# Fitting a minibinder to an SCP2 domain, mutant by mutant

The target is an SCP2 domain-containing protein from Bacillota: MGAYRDAQHLIDILSTLAERAKRSDAARGLREAGLVVAFVYHNPDVTVLMDGRTPTPDGSYMTMSFDTLGPKPDVTFEQSADVGHQFWQGKLNVPAALARGQVKARGAIAKALKLLPLLPALYETYREVLRERGEEAMLG

The starting design is an 87-residue minibinder: MEEEFEKLVELVAKKFGFTREEARRLVNILFLLVTGIDITFEEYLKSAPEEAKRIAYDSLLKGHENAKDLDEWNRLFQRELEERLRR

A model of the two together, with the target as the first chain:
Amino acid sequence: MGAYRDAQHLIDILSTLAERAKRSDAARGLREAGLVVAFVYHNPDVTVLMDGRTPTPDGSYMTMSFDTLGPKPDVTFEQSADVGHQFWQGKLNVPAALARGQVKARGAIAKALKLLPLLPALYETYREVLRERGEEAMLG
Amino acid sequence: MEEEFEKLVELVAKKFGFTREEARRLVNILFLLVTGIDITFEEYLKSAPEEAKRIAYDSLLKGHENAKDLDEWNRLFQRELEERLRR
């Protein structure tokens, strides 16, 4: 049994995170880099697209979409959803995960990795989303 | 510097429990992450000015020597690099 119950559970959590993060420093960094980043998750299978390039009408820096035919990503990270859950909690050492093959990356990897220092505030936001949704058992 | 790169790879593999190939990828990834230079450290050592590649190598090595884990190595490498570039 993985951390997420199914694809919709993952989507609900990450869409809530995205709504809170859309004007964050991390989202602004994505916008300034003009990047579109894909996370390809398995178990459950969901493709997440984080678009920092397409203009938004509400002034947000980033939109997150799921299993769409959105813009072609500049960089793709492929991993299990459980590894993704570790990432959003700030528990994944990204260089080690790439080195060991836990995460497979292709495309503009360097540009995406430059954004890692902006993520720590989102790790706490992710945990807050889990608590507010009654998902405390997922923490850890 | 190719011999020095391979020596660093072996030290990393031993210290942090990686295979040699994983350690090679790790060194290249950490170089990219800290410096933002979009070529591998192996390629950088072949093409960069001698002073620049010495600064980068010494920073990586010193950070590694002092680090207890990978998160600490990342921070220490960055700190060592910034200090040496300030000189």

The site has two mostly helical stretches. One runs from N93 to R100, with P95, A96, L98 and A99 offering a nonpolar surface. The other runs from a loop at G107 and A108 into a helix carrying A110, L113, K114 and L116. Throughout, residues numbered 93 and above are the target's, and lower numbers are the binder's.

The binder lays its second helix across both stretches, with further contacts from the flanking loops and its fifth helix. Each mutant is made from the best design so far, called the parent, and compared with it. All structures and outcomes here are computed predictions, untested by experiment.

## The second helix and its flanking loops

Is the L11->A/F18->L/K46->R version predicted to be a better binder than the parent? No, it comes out poorer. In the loop before the second helix, F18 rests against A96 and R100. The smaller leucine reaches only R100, and L30 also loses touch with P95. An aromatic ring may span this patch better, although positions 11 and 46, which have no steady target contact, could matter through the fold.

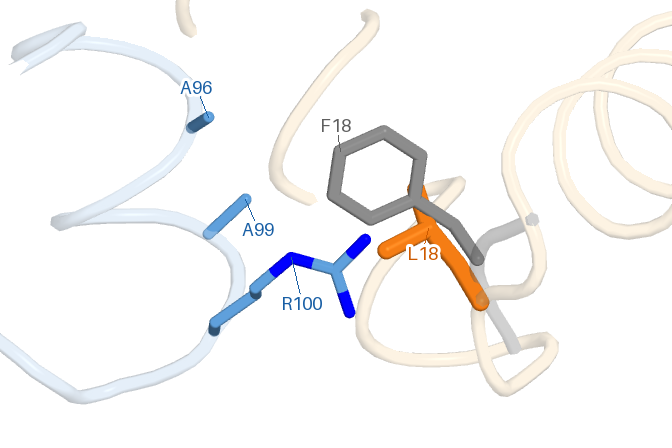
F18->L beside target A96, A99 and R100, with the old side chain gray, the new one orange and target residues blue. Dashes in these pictures mark polar contacts in a single prediction; the text goes by what most predictions agree on, which may be fewer bonds.

Does F18->Y/L33->Q bring a gain in computed affinity? No, predicted affinity drops. Tyrosine keeps a ring at 18 but still loses A96, while glutamine at 33 holds L113 and gives up P95. A new salt bridge between E22 and R100 apparently fails to compensate. Either mutation could be responsible.

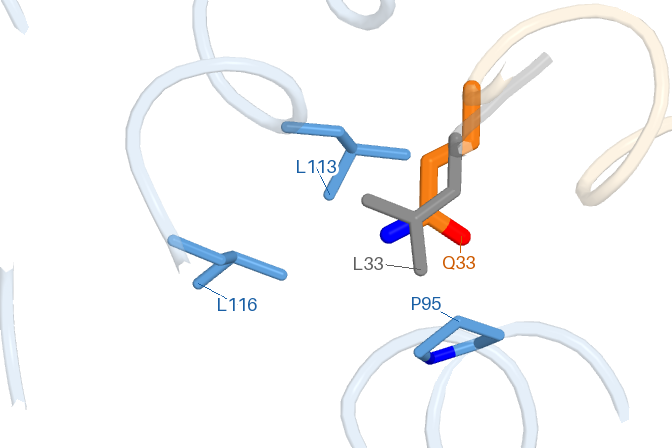
L33->Q near target P95, L113 and L116.

Is E22->D/L33->W predicted to strengthen or weaken binding? It is predicted to weaken it. Tryptophan keeps leucine's contacts with P95 and L113, adds L116, and hydrogen-bonds to the L113 backbone, while the binder backbone at 33 and 34 bonds to K114. But the shorter D22 loses R100, and D38 comes away from A110. The gains around a bulky residue may come at the expense of fit elsewhere.

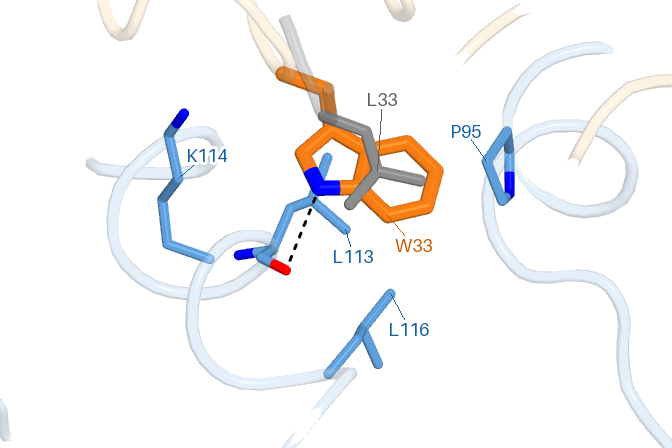
L33->W among target P95, L113, K114 and L116.

Would you expect F18->M/E22->Y/L33->I to help the binder engage the target? No, it should hinder engagement badly. In the parent, F18 and E22 cover A96, A99 and R100, and L33 spans P95 and L113. The mutant cannot be placed reliably on the target, so there are no new contacts to show which change hurts.

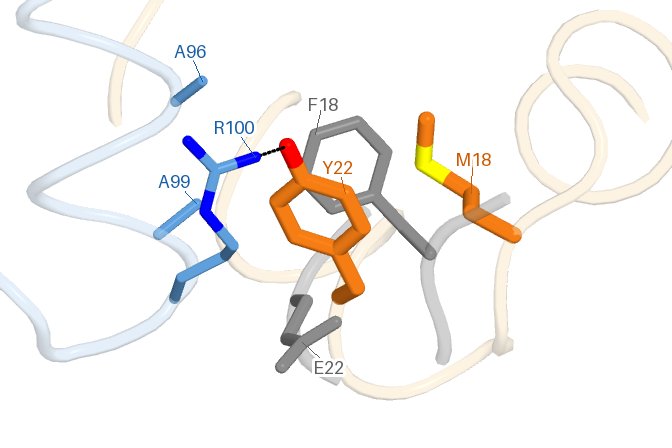
F18->M and E22->Y with target A96, A99 and R100.

Is F16->L/G17->A/L30->A modelled to bind more tightly than the parent? No, predicted binding is far weaker, and no trustworthy bound arrangement emerges. F16 and G17 only graze R100 in the parent, whereas L30 sits against P95. Alanine at 30 removes nonpolar bulk, and replacing glycine may strain the loop, but both explanations are guesses.

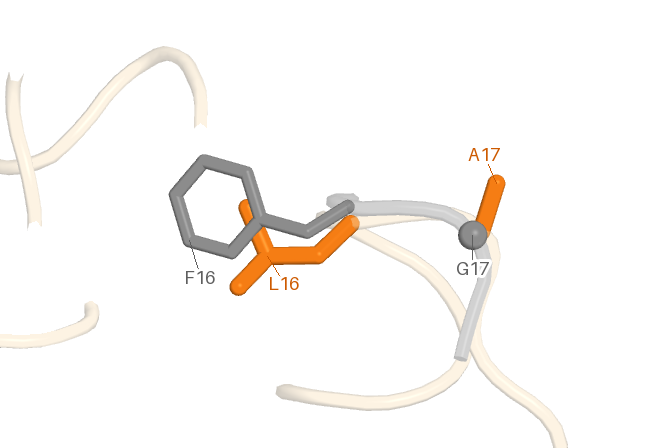
F16->L and G17->A, with no target residue near enough to draw.

Does L32->M/L33->Q/A52->E make a better predicted binder than the parent? Yes, a far better one, and it becomes the new parent. The long, flexible methionine keeps A110 and also reaches I109. D38 now lies against A108 and hydrogen-bonds to the backbone of I109 and A110, a natural role for aspartate at the start of a helix, where backbone NH groups lack partners. Q33 keeps L113 without P95, L70 leaves A96, and E52 makes no steady contact. Since L33->Q also appeared in a poorer mutant, M32 and the settled D38 are tempting explanations, but no mutation is tested alone.

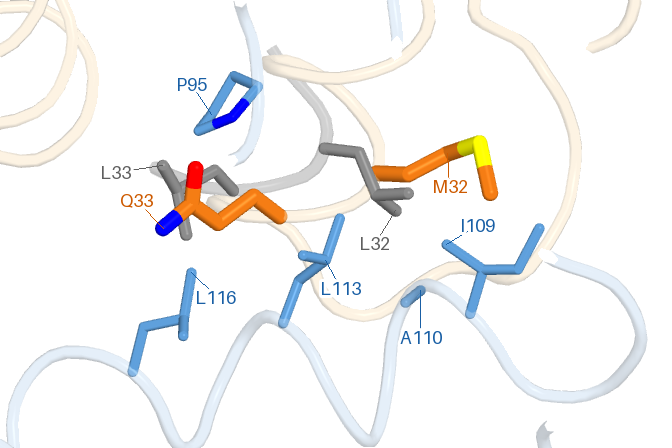
L32->M and L33->Q with target P95, I109, A110, L113 and L116.

## Around target P95 and A110

Should F16->M/F18->S/I29->V strengthen or weaken binding? It is predicted to weaken it greatly. Serine loses F18's hold on A96 and R100, and position 16 no longer brushes R100. Valine, one carbon smaller than isoleucine, keeps P95 and L98 but misses A99. D38 gains a hydrogen bond to the K111 backbone and L70 returns to A96, yet the lost packing seems to matter more.

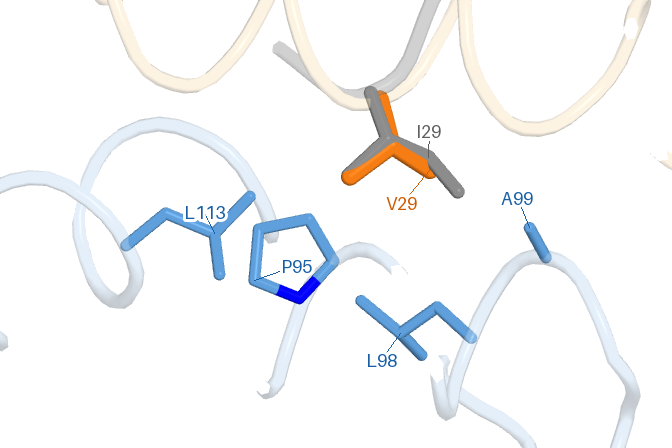
I29->V facing target P95, L98, A99 and L113.

Is V34->Y/D38->L expected to tighten or loosen the interaction? It is expected to loosen it sharply, with no dependable placement on the target. In the parent, the V34 backbone bonds to K114 and D38 to the backbone of I109 and A110. A leucine side chain cannot accept hydrogen bonds, which is a plausible cause, though the bulky tyrosine may contribute.

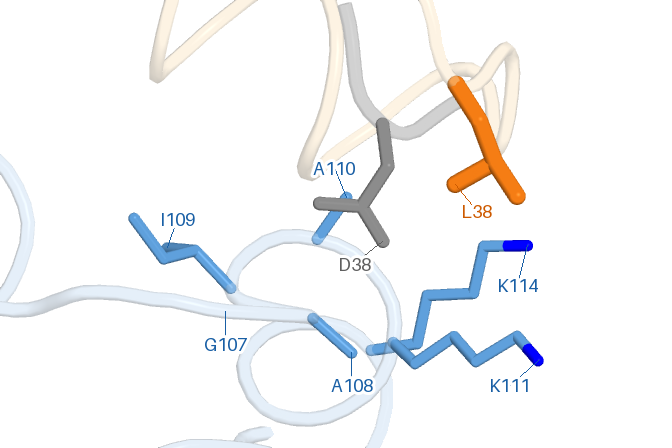
D38->L beside target G107 through K111, and K114.

Would you expect L30->D/V34->T/L70->T to help engagement? No, it should be a major hindrance. T34 preserves the backbone bond to K114, and T70 trades leucine's packing against N93 for a hydrogen bond. The visible loss is at 30, where aspartate no longer meets P95. A charged group is probably a poor partner for that nonpolar ring.

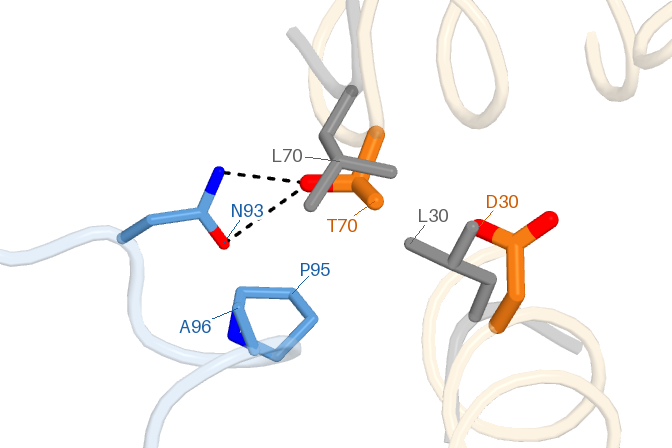
L30->D and L70->T with target N93, P95 and A96.

Does E22->D/I37->R/D71->E bind more tightly in the prediction? No, modelled binding is weaker. This time D22 retains both A99 and R100, and position 37 skims A110 before and after. The longer E71, however, loses the hydrogen bond D71 makes to N93, suggesting that reach matters there even when charge is conserved.

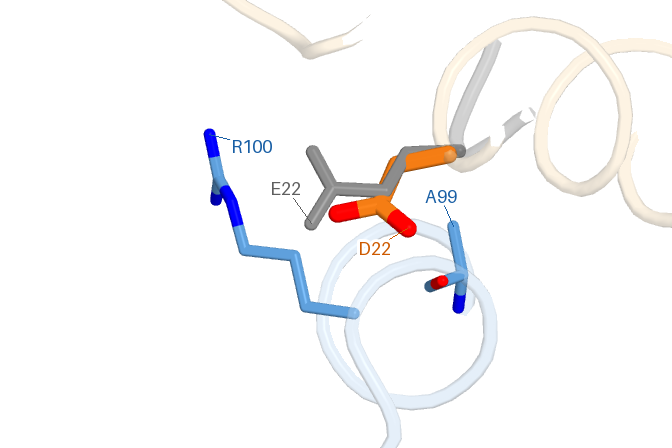
E22->D next to target A99 and R100.

Is the M32->F/Q33->F version expected to outdo the parent? No, it is predicted to be a much poorer binder. F32 keeps A110 and swaps I109 for L113 and K114, while F33 moves from L113 to P95 and L116. The F16 backbone gains a bond to R100, but L26 loses A99, and D38 loses both A108 and its bond to I109. The rigid rings may shift the helix enough to unseat those residues.

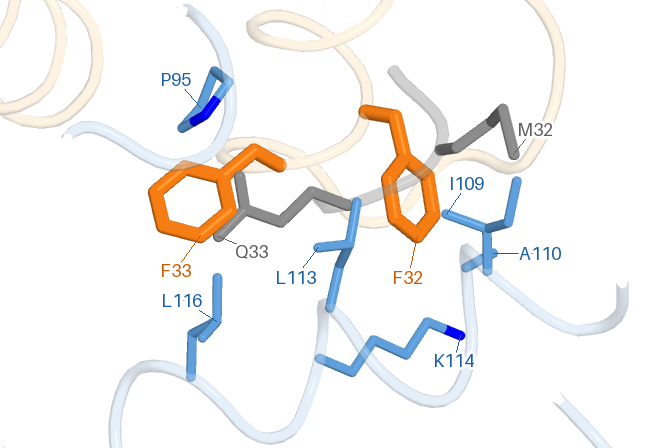
M32->F and Q33->F among target P95, I109, A110, L113, K114 and L116.

Does L26->V/G36->W/I37->R raise predicted affinity? No, it lowers it substantially. L26 touches P95 and A99, whereas valine reaches only A99. Tryptophan turns glycine's glancing contact with K114 into firm packing, R37 still only skims A110, and L70 regains A96. Thinner coverage of P95, or the loss of a flexible loop glycine, could outweigh those additions.

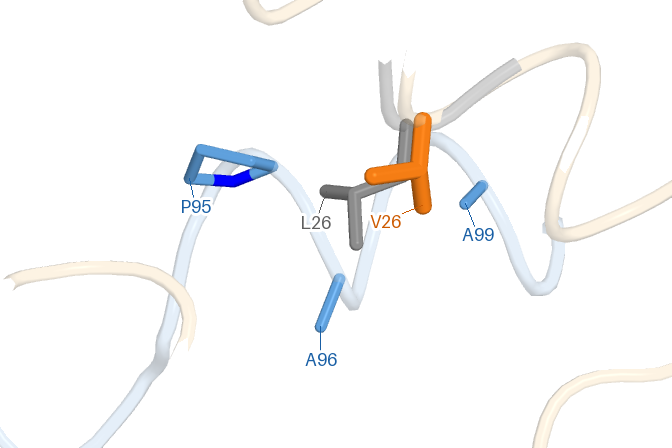
L26->V opposite target P95, A96 and A99.

Is F16->Q/I29->Q/D71->L predicted to strengthen or weaken binding? To weaken it severely, leaving the binder's position uncertain. Glutamine puts a polar amide where I29 fits against P95, L98 and A99, and leucine cannot reproduce D71's hydrogen bond to N93. Both look like chemical mismatches. F16 has only a light contact with R100, but replacing it could disturb the fold.

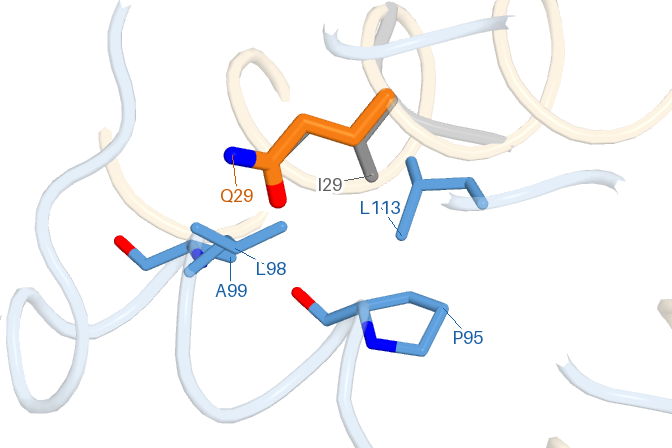
I29->Q, with the mutant overlaid on the parent's pose, near target P95, L98, A99 and L113.

## The edge near target N93

Would you expect H64->A/L70->I to help the binder engage? Yes, it should help, and both mutations pass into the new parent. Position 64, in the fourth helix, has no steady target contact in either form. At 70, leucine's packing against N93 gives way to light contact with N93 and A96. These contacts do not explain the gain.

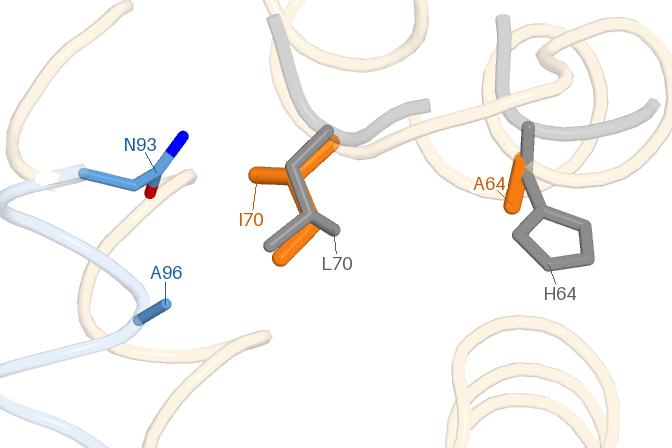
H64->A and L70->I, shown with target N93 and A96.

Is G63->A/I70->L computed to bind more tightly than this parent? No, predicted binding is weaker. Restoring leucine restores the packing against N93, while position 63 stays off the interface. Together with the previous mutant, this hints that isoleucine suits position 70 better, although G63->A could carry its own cost.

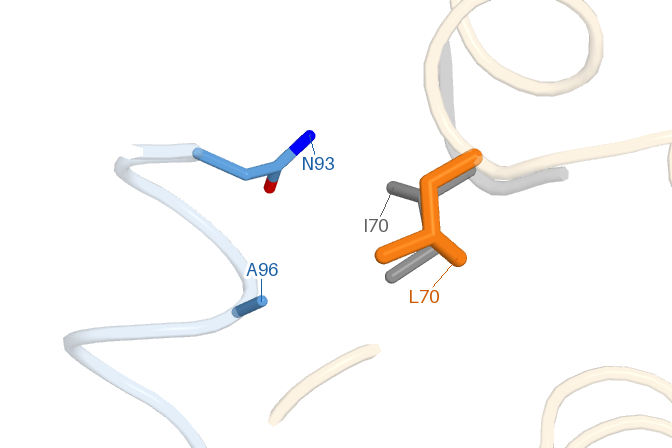
I70->L beside target N93 and A96.

## The L113 patch and the supporting helices

Is E22->N/Q33->F/V34->E a better predicted binder than the parent? No, it is far poorer. Phenylalanine adds P95 and L116 to the L113 contact, but N22 loses R100 and E34 loses valine's faint touch on K114. F18 also leaves A96, and D38 gives up A108 and its bond to I109. Once again, an aromatic residue at 33 accompanies a loss of contact at D38.

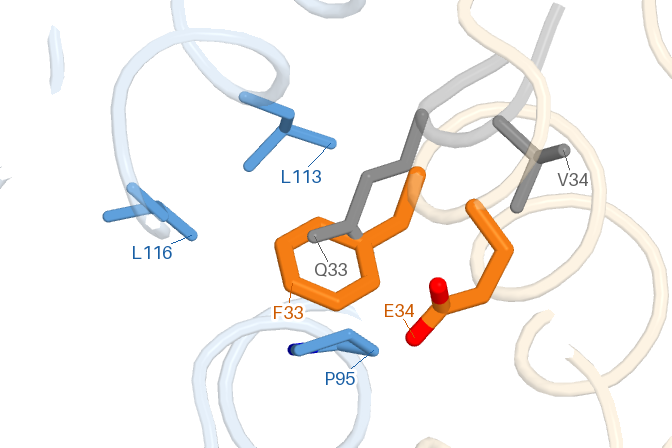
Q33->F and V34->E with target P95, L113 and L116.

Does K62->E/W73->F improve computed affinity? No, predicted affinity is about the same, so the parent stays. Neither position contacts the target steadily, before or after, which may be why a charge reversal and a smaller ring are tolerated. Q33 picks up a hydrogen bond to the L113 backbone without evident benefit.

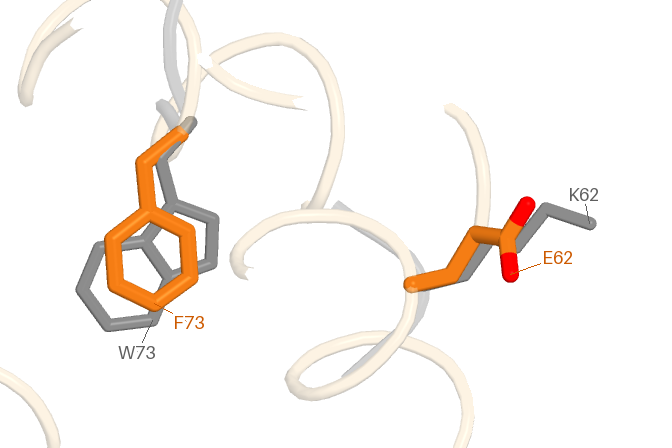
K62->E and W73->F, with no target residue close enough to show.

Should L30->I/Q33->E/I70->V strengthen or weaken binding? It is predicted to weaken it. I30 still meets P95, E33 still meets L113, and V70 loses only a slight contact with A96. The contacts say little here, though placing a charge against nonpolar L113 may be costly.

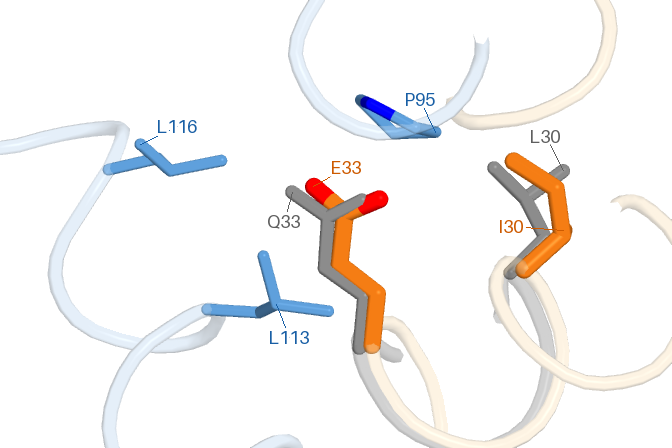
L30->I and Q33->E near target P95, L113 and L116.

## What this target wants from a binder

The best design overall carries L32->M/L33->Q/A52->E/H64->A/L70->I. Its interface is confidently modelled, and it is predicted to bind far better than the start.

Its sequence is: MEEEFEKLVELVAKKFGFTREEARRLVNILFMQVTGIDITFEEYLKSAPEEEKRIAYDSLLKGAENAKDIDEWNRLFQRELEERLRR

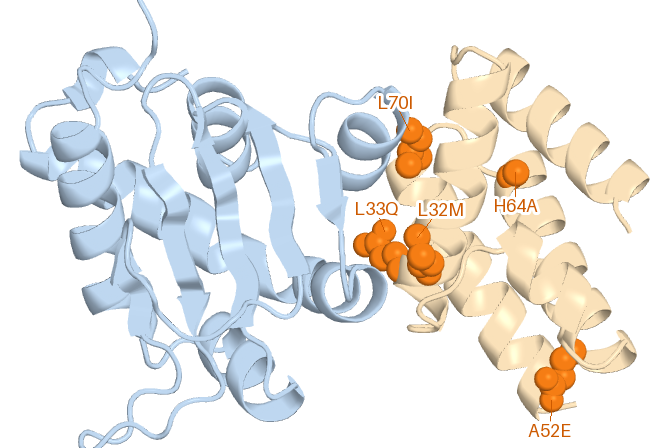
The final complex, with the target pale blue, the binder pale orange and side chains that differ from the start as orange spheres.

The predictions favor a nonpolar helix face, with binder L26, I29 and L30 covering target P95, L98 and A99. Beside it, F18 spans A96 and R100, E22 lies along A99 and R100, and R25 hydrogen-bonds to the A99 backbone. Toward A110 and L113, they favor the flexible, uncharged pair M32 and Q33. Short acidic side chains supply the polar anchors: D38 at the backbone of I109 and A110, and D71 at N93. The pairing of A64 and I70 is also favored, for reasons the contacts leave open.

The predictions argue against replacing F18 or either anchoring aspartate, against smaller or polar residues at 26, 29 and 30, and against aromatic rings at 33. Every mutant combines several changes, so these preferences are inferences. Across them, extra contacts at one position tend not to pay when the nonpolar face or the D38 anchor loses its fit.